Changing an antibody against BolA-like protein 3

The target was arthropod BolA-like protein 3: MLTIVLKNFVLLFQLWRNSYHVFRSVSQITTKPETRISDILRREFPKATEIVVNDISGGCGAMFEIHLKAEEFNGLNTVKQHMKVNDVLKNEIKDMHGIRIYTQPVVPSK

The starting antibody Fv, numbered sequentially along each chain, was: VH: EVQLVESGGGLVQPGGSLRLSCAASGFTISDDLLHWVRQAPGKGLEWVAVIYPRVSVTAYADSVKGRFTISADTSKNTAYLQMNSLRAEDTAVYYCARDRLNSNTLFDYWGQGTLVTVSS VL: DIQMTQSPSSLSASVGDRVTITCRASQDTGNNLAWYQQKPGKAPKLLIYSGSKLHSGVPSRFSGSGSGTDFTLTISSLQPEDFATYYCQQWRNTSVTFGQGTKVEIK

This is the structural model for those sequences.
């Protein structure tokens, strides 16, 4: 069933030993966390030139490493860059055990 | 016009507690960073803490970690410094300072300061 | 932490003198450096940011130069209102640190 998840299909990763059969046509809920985080970053940093999101918890969705190079960081220190990423991802960070953030400004040509 | 007004300073015994307030006007504190900086009598400036109120992200100087807590109430446009387990070396004028999130000006506006004296 | 060392700790100068104050960082600041002026009983006032940029309303006799670890504040022709204590400050990452200050006094 492509379209049915009520205990979320995400629970099926964890529960192949347990028989939960809850499906709905809410396929967006089953989007990989890396893709969802990437999409948020691309939307909120439209001048980003590099966006890399890796699950560093072995696919468990508990810990992520983020690399973000964006013009929105030009002229800002590292702490301010990280504070902006935290703000953008505040709802996603709540569900994580940890996050590593690497940011870099884009130095404009001349 | 941007203004920062500190309050809540006073005389307190070692081991005591005190809460400082920084009332901001002329800007919305949730858009920017607020810092506390202290200056012991006749001494230089020492950074204490920072908050980004929108998401309550904070950082502290090692000298105050575990004892001081920076916080904000965006509905009152006010930041706070809760100081616990006070020591004589915490005696200082405490300033709050604005630091714009989207600029590298660092501390572009400061309050007048409030004096904290820790003495037996 | 990045430690900031100012030189000199104090100086005596006359109105009209060129004054130079240096600030050395223990590590690269990435040009995340500001200069402040403080008069007795008053809060500090921002003069220079990003190592060399003049803050709005600051007289053009103030200038900042340098990069990385070595920075200089210059007052090209000292005025009576410039007798004060000057601080450099960095905030590249983790924590903010200030130089110990330079007191500029009337000769």
């Amino acid at each position: 069933m492509l379209t049915i998840v009520l205990k979320n299909f995400v629970l099926l990763f964890q529960l192949w030993r347990n028989s939960y059969h809850v499906f709905r046509s809410v396929s967006q809920i089953t989007t990989k966390p890396e893709t969802r985080i990437s999409d948020i970053l691309r939307r909120e940093f439209p001048k980003a030139t590099e966006i890399v999101v890796n699950d560093i918890s072995g696919g468990c969705g508990a810990m992520f490493e983020i690399h973000l190079k964006a013009e929105e960081f030009n002229g800002l220190n590292t702490v301010k860059q990280h504070m902006k990423v935290n703000d953008v991802l505040k709802n996603e960070i709540k569900d994580m055990h940890g996050i590593r953030i690497y940011t870099q400004p884009v130095v404009p040509s001349k | 016009e941007v203004q920062l007004v500190e309050s809540g300073g006073g005389l307190v015994q070692p081991g005591g507690s005190l809460r400082l307030s920084c009332a901001a006007s002329g800007f919305t504190i949730s858009d920017d960073l607020l810092h506390w900086v202290r200056q012991a009598p006749g001494k230089g400036l020492e950074w204490v803490a920072v908050i980004y109120p929108r998401v309550s992200v904070t950082a502290y100087a090692d000298s105050v970690k575990g004892r001081f807590t920076i916080s904000a109430d965006t509905s009152k446009n006010t930041a706070y410094l809760q100081m616990n387990s006070l020591r004589a070396e915490d005696t200082a004028v405490y300033y709050c300072a604005r630091d714009r999130l989207n600029s590298n000006t660092l501390f572009d506006y400061w309050g007048q300061g409030t004096l904290v004296t820790v003495s037996s | 932490d990045i430690q900031m060392t100012q030189s000199p700790s104090s100086l005596s100068a006359s109105v009209g003198d060129r004054v130079t104050i240096t600030c050395r960082a223990s590590q690269d600041t990435g040009n995340n450096l500001a200069w402040y002026q403080q008069k007795p009983g008053k809060a500090p006032k921002l003069l220079i940011y990003s190592g060399s940029k003049l803050h709005s309303g600051v007289p053009s006799r103030f200038s900042g130069s340098g990069s990385g670890t070595d920075f200089t504040l210059t007052i090209s022709s000292l005025q009576p209102e410039d007798f004060a204590t000057y601080y450099c400050q960095q905030w590249r990452n983790t924590s903010v640190t200030f130089g110990q200050g330079t007191k500029v006094e009337i000769k």

All structures and binding outcomes here were computed predictions, and none was measured.

The first variant changed heavy-chain tyrosine 52 to valine, in CDR-H2, and was predicted to weaken binding. Tyr52 had rested against target Met83 and Asp87 and hydrogen-bonded to the latter. The shorter valine, lacking a hydroxyl, reached only Met83, and the antibody moved, losing neighboring contacts.

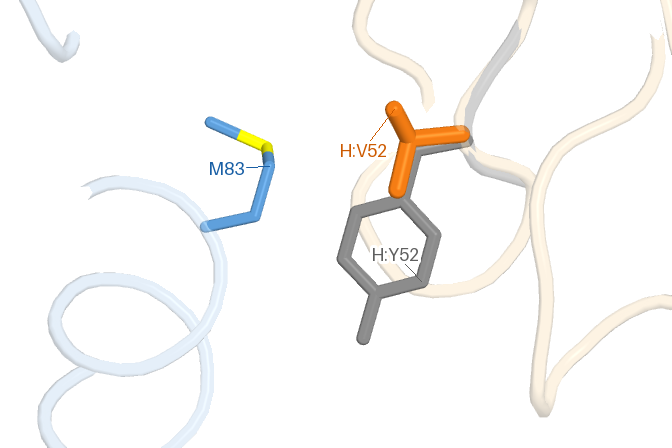
Heavy-chain tyrosine 52 to valine near target Met83, overlaid on the new pose, with the old side chain gray, the new orange and the target blue. Dashes in these pictures mark polar contacts in a single prediction; a bond that most other predictions lack is treated as absent in the text.

Changing light-chain asparagine 32 to histidine, in CDR-L1, raised predicted affinity over the start. Asn32 had lain against target Asn77 alone, whereas the histidine ring also covered Leu76, and light-chain Trp91 gained packing with Asn77. Broader coverage of this target loop probably helped, and His32 was kept.

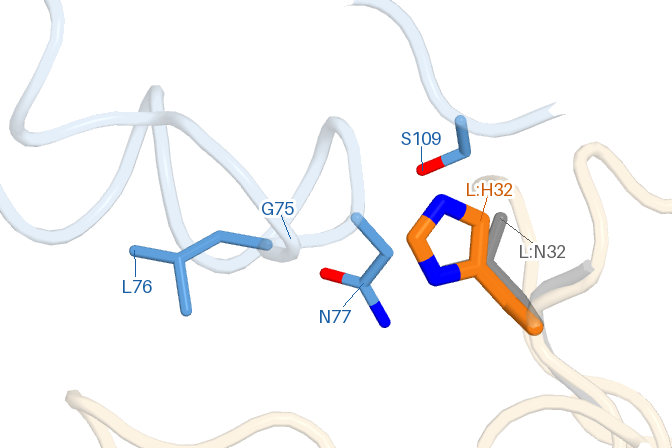
Light-chain asparagine 32 to histidine, overlaid beside target Gly75, Leu76, Asn77 and Ser109.

The next variant combined heavy-chain asparagine 102 to aspartate and asparagine 104 to glycine, in CDR-H3, with light-chain arginine 92 to glutamate, in CDR-L3. Computed binding went up, making this the best design so far. Asp102 turned a hydrogen bond with target Lys84 into a salt bridge, Glu92 added a hydrogen bond to target Thr78 while keeping the backbone one, and position 104 still only grazed the target. Added negative charge plausibly suited this lysine-rich site, although no change was tested alone.

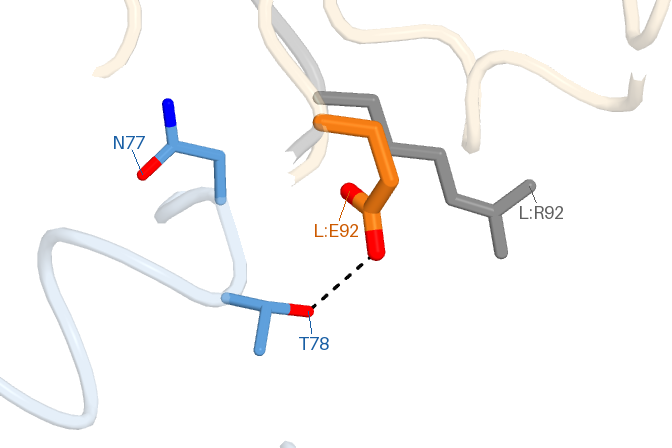
Light-chain arginine 92 to glutamate beside target Asn77 and Thr78.

With heavy-chain threonine 58 to tyrosine, heavy-chain aspartate 102 to glutamine and light-chain threonine 94 to leucine, predicted affinity was lower than for the best design so far. Position 58 had no stable contact before or after, and Leu94 merely brushed target Val79. The likeliest cost was neutral Gln102, which reduced the salt bridge with target Lys84 to a hydrogen bond.

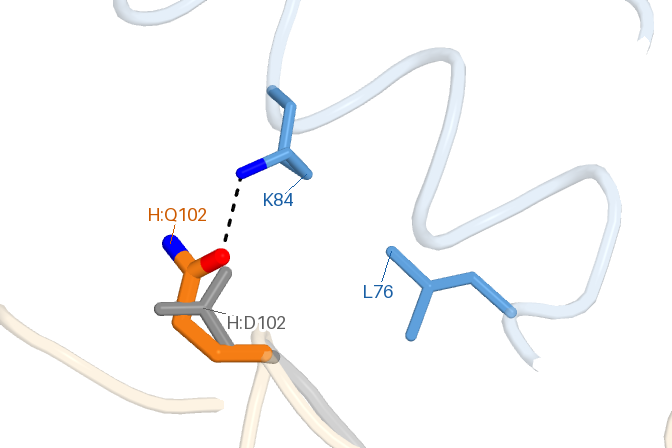
Heavy-chain aspartate 102 to glutamine near target Leu76 and Lys84.

A variant carrying heavy-chain tyrosine 52 to arginine, heavy-chain serine 56 to arginine and light-chain asparagine 31 to arginine was predicted to bind worse. Arg52 still touched target Met83 and formed a salt bridge with Asp87, but lacked the ring's packing against that aspartate. Arg56 made no lasting contact, and Arg31 gave up the asparagine's packing and hydrogen bond with target Ser109. The new salt bridge apparently could not offset these losses.

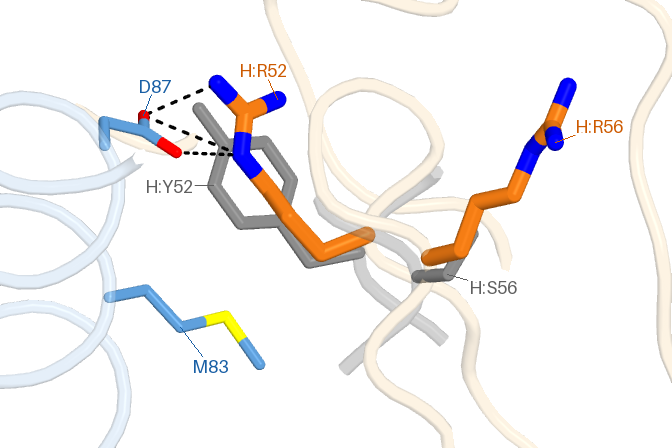
Heavy-chain tyrosine 52 to arginine and serine 56 to arginine, with target Met83 and Asp87.

Changing heavy-chain arginine 54 to lysine, in CDR-H2, left computed binding about the same. Both formed a salt bridge with target Asp87, suggesting that the positive charge was what mattered. Lysine added packing there but sat near the like charge of target Lys90, and heavy-chain Tyr52 lost its hydrogen bond. Arg54 stayed.

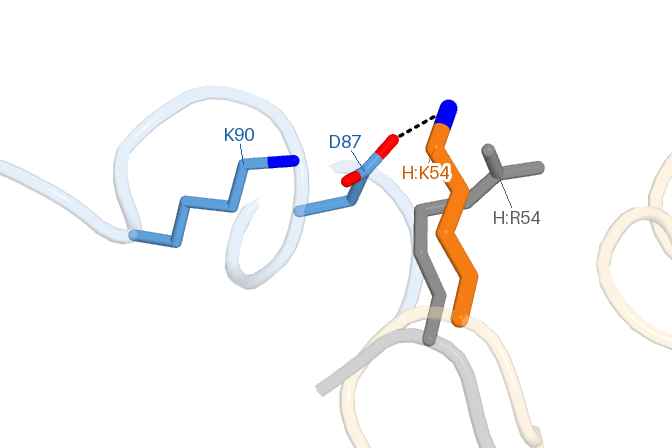
Heavy-chain arginine 54 to lysine near target Asp87 and Lys90.

Light-chain tryptophan 91 to leucine, in CDR-L3, was predicted to weaken binding greatly. The backbone hydrogen bond to target Asn77 survived, but packing against target Val79 disappeared. Heavy-chain Leu33 also lost its packing and Tyr52 its hydrogen bond, despite gains elsewhere. The broad indole ring probably both covered Val79 and helped seat the heavy chain.

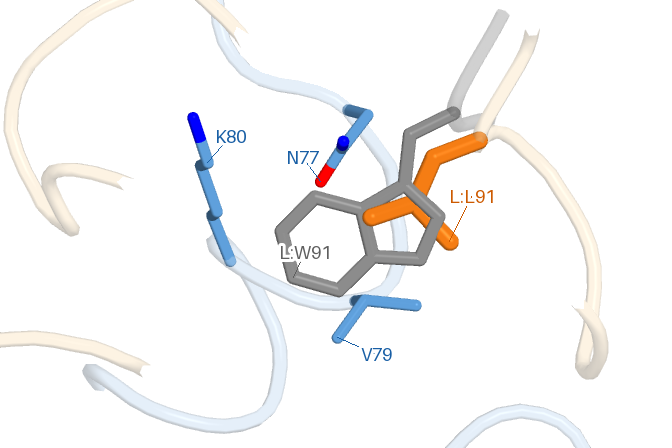
Light-chain tryptophan 91 to leucine, with target Asn77, Val79 and Lys80.

When heavy-chain valine 55 to leucine and leucine 101 to phenylalanine were combined with light-chain asparagine 31 to isoleucine, computed binding went down. Leu55 added contact with target Asn86, but Phe101 traded target Lys80 for Met83, and Ile31 could not keep the hydrogen bond to the backbone of target Ser109. Heavy-chain Tyr52 also let go of target Asp87. Any of these losses could have contributed.

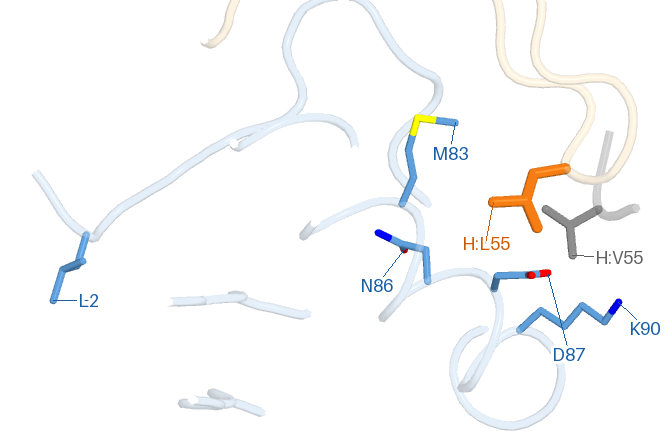
Heavy-chain valine 55 to leucine near target Met83, Asn86, Asp87 and Lys90.

Heavy-chain tyrosine 52 to lysine, together with light-chain glycine 30 to serine and histidine 32 to asparagine, gave much lower predicted affinity. Lys52 formed a salt bridge with target Asp87, and Ser30 a backbone hydrogen bond to target Ser109. However, the antibody sat differently, and reverting position 32 removed its contact with target Leu76. Losing both rings probably outweighed the new polar bonds.

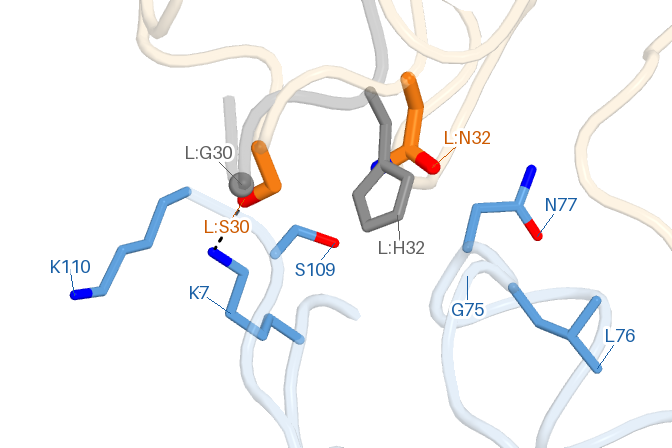
Light-chain histidine 32 to asparagine and glycine 30 to serine, with target Leu76, Asn77 and Ser109.

On its own, light-chain glycine 30 to serine left predicted affinity essentially unchanged. Glycine had only skimmed target Ser109, and serine here made no consistent contact, so it was not adopted. This pointed to the other two changes as the cause of the preceding drop.

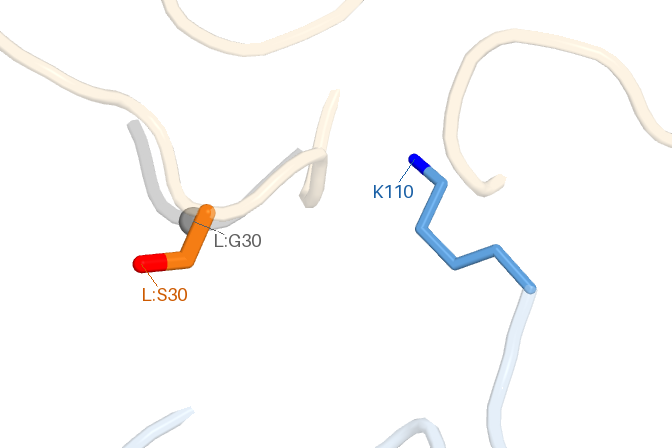
Light-chain glycine 30 to serine, with target Lys110.

Another variant changed heavy-chain threonine 58 to isoleucine, heavy-chain aspartate 102 to tyrosine and light-chain threonine 94 to aspartate. It was predicted to bind worse. Positions 58 and 94 still had no stable contact, while Tyr102 leaned on target Lys84 in place of the salt bridge, and heavy-chain Leu101 lost that lysine. A bulky neutral ring seemed a poor substitute for the acid.

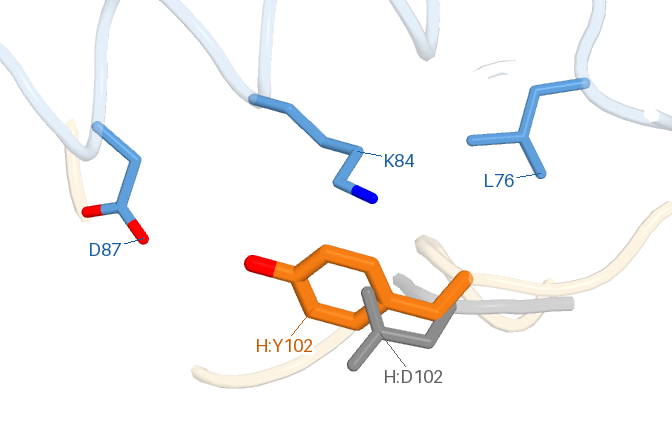
Heavy-chain aspartate 102 to tyrosine near target Leu76, Lys84 and Asp87.

Heavy-chain valine 55 to leucine, now with light-chain threonine 29 to isoleucine and glycine 30 to lysine, was predicted to strengthen binding. The longer Leu55 reached target Asn86 as well as Asp87 and Lys90, Lys30 settled against target Ser109, and position 29 remained without lasting contact. Heavy-chain Val57 and Leu101 took over from Leu33 against target Met83. Leu55 had also appeared in a variant with lower predicted affinity, so the accompanying changes evidently mattered. This became the best design so far.

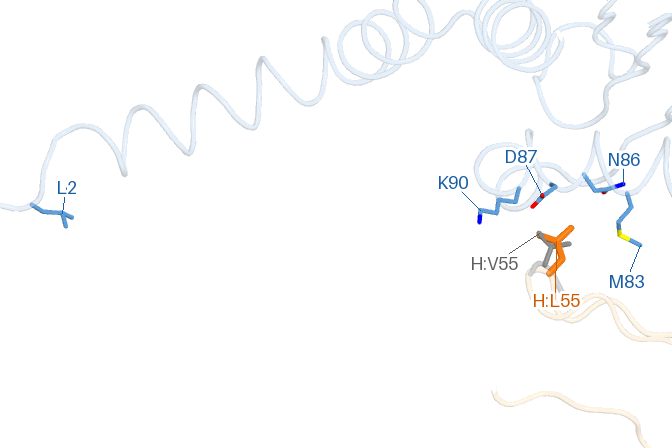
Heavy-chain valine 55 to leucine, with target Met83, Asn86, Asp87 and Lys90.

After light-chain glutamate 92 was changed to tyrosine, computed binding went down. Both the backbone and side-chain hydrogen bonds to target Thr78 vanished, the antibody repositioned, and light-chain Asn93 came away from Thr78. The ring probably fitted this polar spot less well than a flexible hydrogen-bond acceptor.

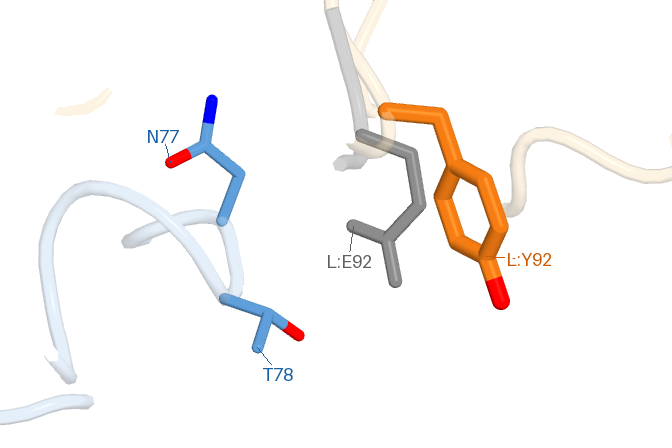
Light-chain glutamate 92 to tyrosine beside target Asn77 and Thr78.

Combining heavy-chain leucine 55 to glutamate and aspartate 102 to tyrosine with light-chain asparagine 93 to isoleucine lowered predicted affinity sharply. Glu55 gained a salt bridge with target Lys90, but lost leucine's packing and put a negative charge beside target Asp87, a likely penalty. Tyr102 lay against target Lys84, which Asp102 only grazed in the best design so far, and heavy-chain Leu101 again lost that lysine. Ile93 kept contact with target Thr78 and added Ile4.

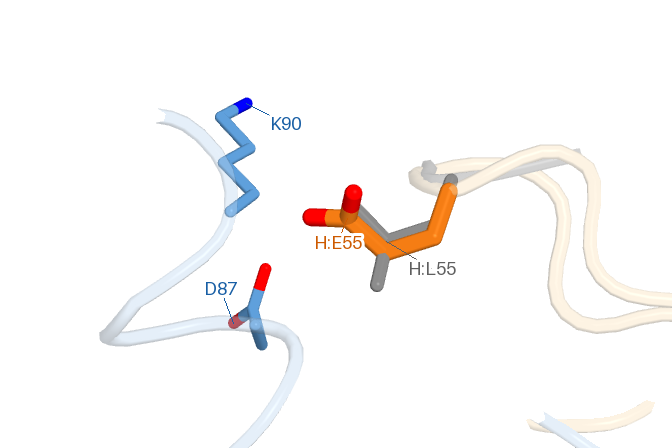
Heavy-chain leucine 55 to glutamate, overlaid beside target Asp87 and Lys90.

The heavy-chain changes tyrosine 52 to aspartate, leucine 55 to arginine and aspartate 102 to serine made a variant predicted to bind far worse. Asp52 kept target Met83 but lost Asp87, perhaps through charge repulsion, and Arg55 made only glancing contacts. Ser102 hydrogen-bonded to target Lys84, but the antibody moved, and its reduced packing along the target helix probably dominated.

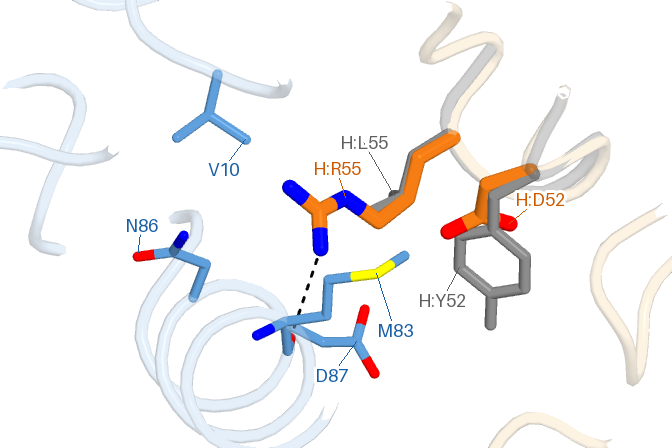
Heavy-chain leucine 55 to arginine and tyrosine 52 to aspartate, overlaid near target Met83, Asn86 and Asp87.

With light-chain lysine 30 changed to threonine, predicted affinity was lower. The shorter side chain only brushed target Ser109 and Lys110, and light-chain Glu92 and Asn93 lost their hold on target Thr78. Lysine had formed no salt bridge, so its reach may have mattered more than its charge.

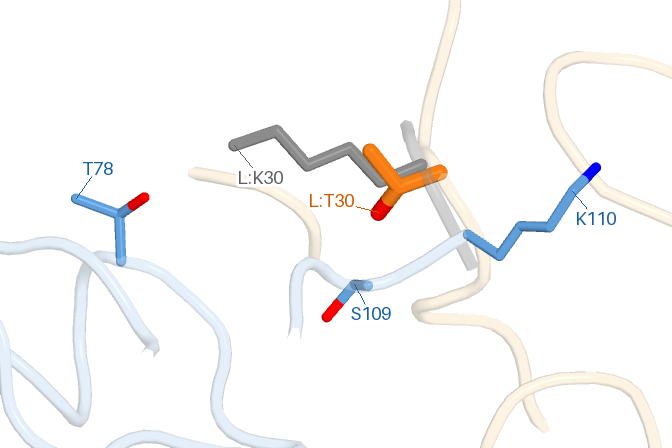
Light-chain lysine 30 to threonine, with target Thr78, Ser109 and Lys110.

The best design overall carried heavy-chain Leu55, Asp102 and Gly104 with light-chain Ile29, Lys30, His32 and Glu92. It was predicted to bind far better than the start, through a confidently modelled interface. Its sequence was: VH: EVQLVESGGGLVQPGGSLRLSCAASGFTISDDLLHWVRQAPGKGLEWVAVIYPRLSVTAYADSVKGRFTISADTSKNTAYLQMNSLRAEDTAVYYCARDRLDSGTLFDYWGQGTLVTVSS VL: DIQMTQSPSSLSASVGDRVTITCRASQDIKNHLAWYQQKPGKAPKLLIYSGSKLHSGVPSRFSGSGSGTDFTLTISSLQPEDFATYYCQQWENTSVTFGQGTKVEIK

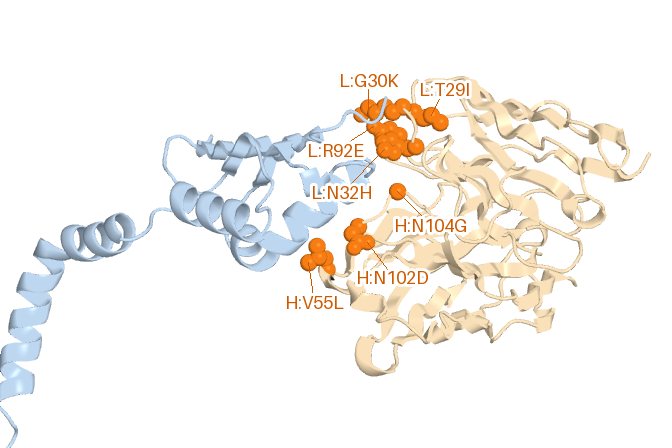
The final complex, with the target pale blue, the antibody pale orange and side chains that differ from the start as orange spheres.

Along the target helix, the predictions favored heavy-chain Tyr52, whose ring and hydroxyl engaged target Met83 and Asp87, a positive residue at 54 to pair with Asp87, and an aliphatic one such as leucine at 55. Heavy-chain Asp99 and the CDR-H3 backbone held target Lys80, though Asp99 was never varied. Leu101 and Asp102 were preferred in that loop, but were tested only in combinations, and the Asp102 salt bridge did not persist in the final model.

On the light chain, the predictions favored Trp91 over target Val79, His32 across target Leu76 and Asn77, Glu92 hydrogen-bonding to target Thr78, and a long side chain such as Lys30 against target Ser109. They argued against shrinking heavy-chain Tyr52 or light-chain Trp91, putting tyrosine at light-chain 92, placing acids beside target Asp87, and trading close packing for a new salt bridge.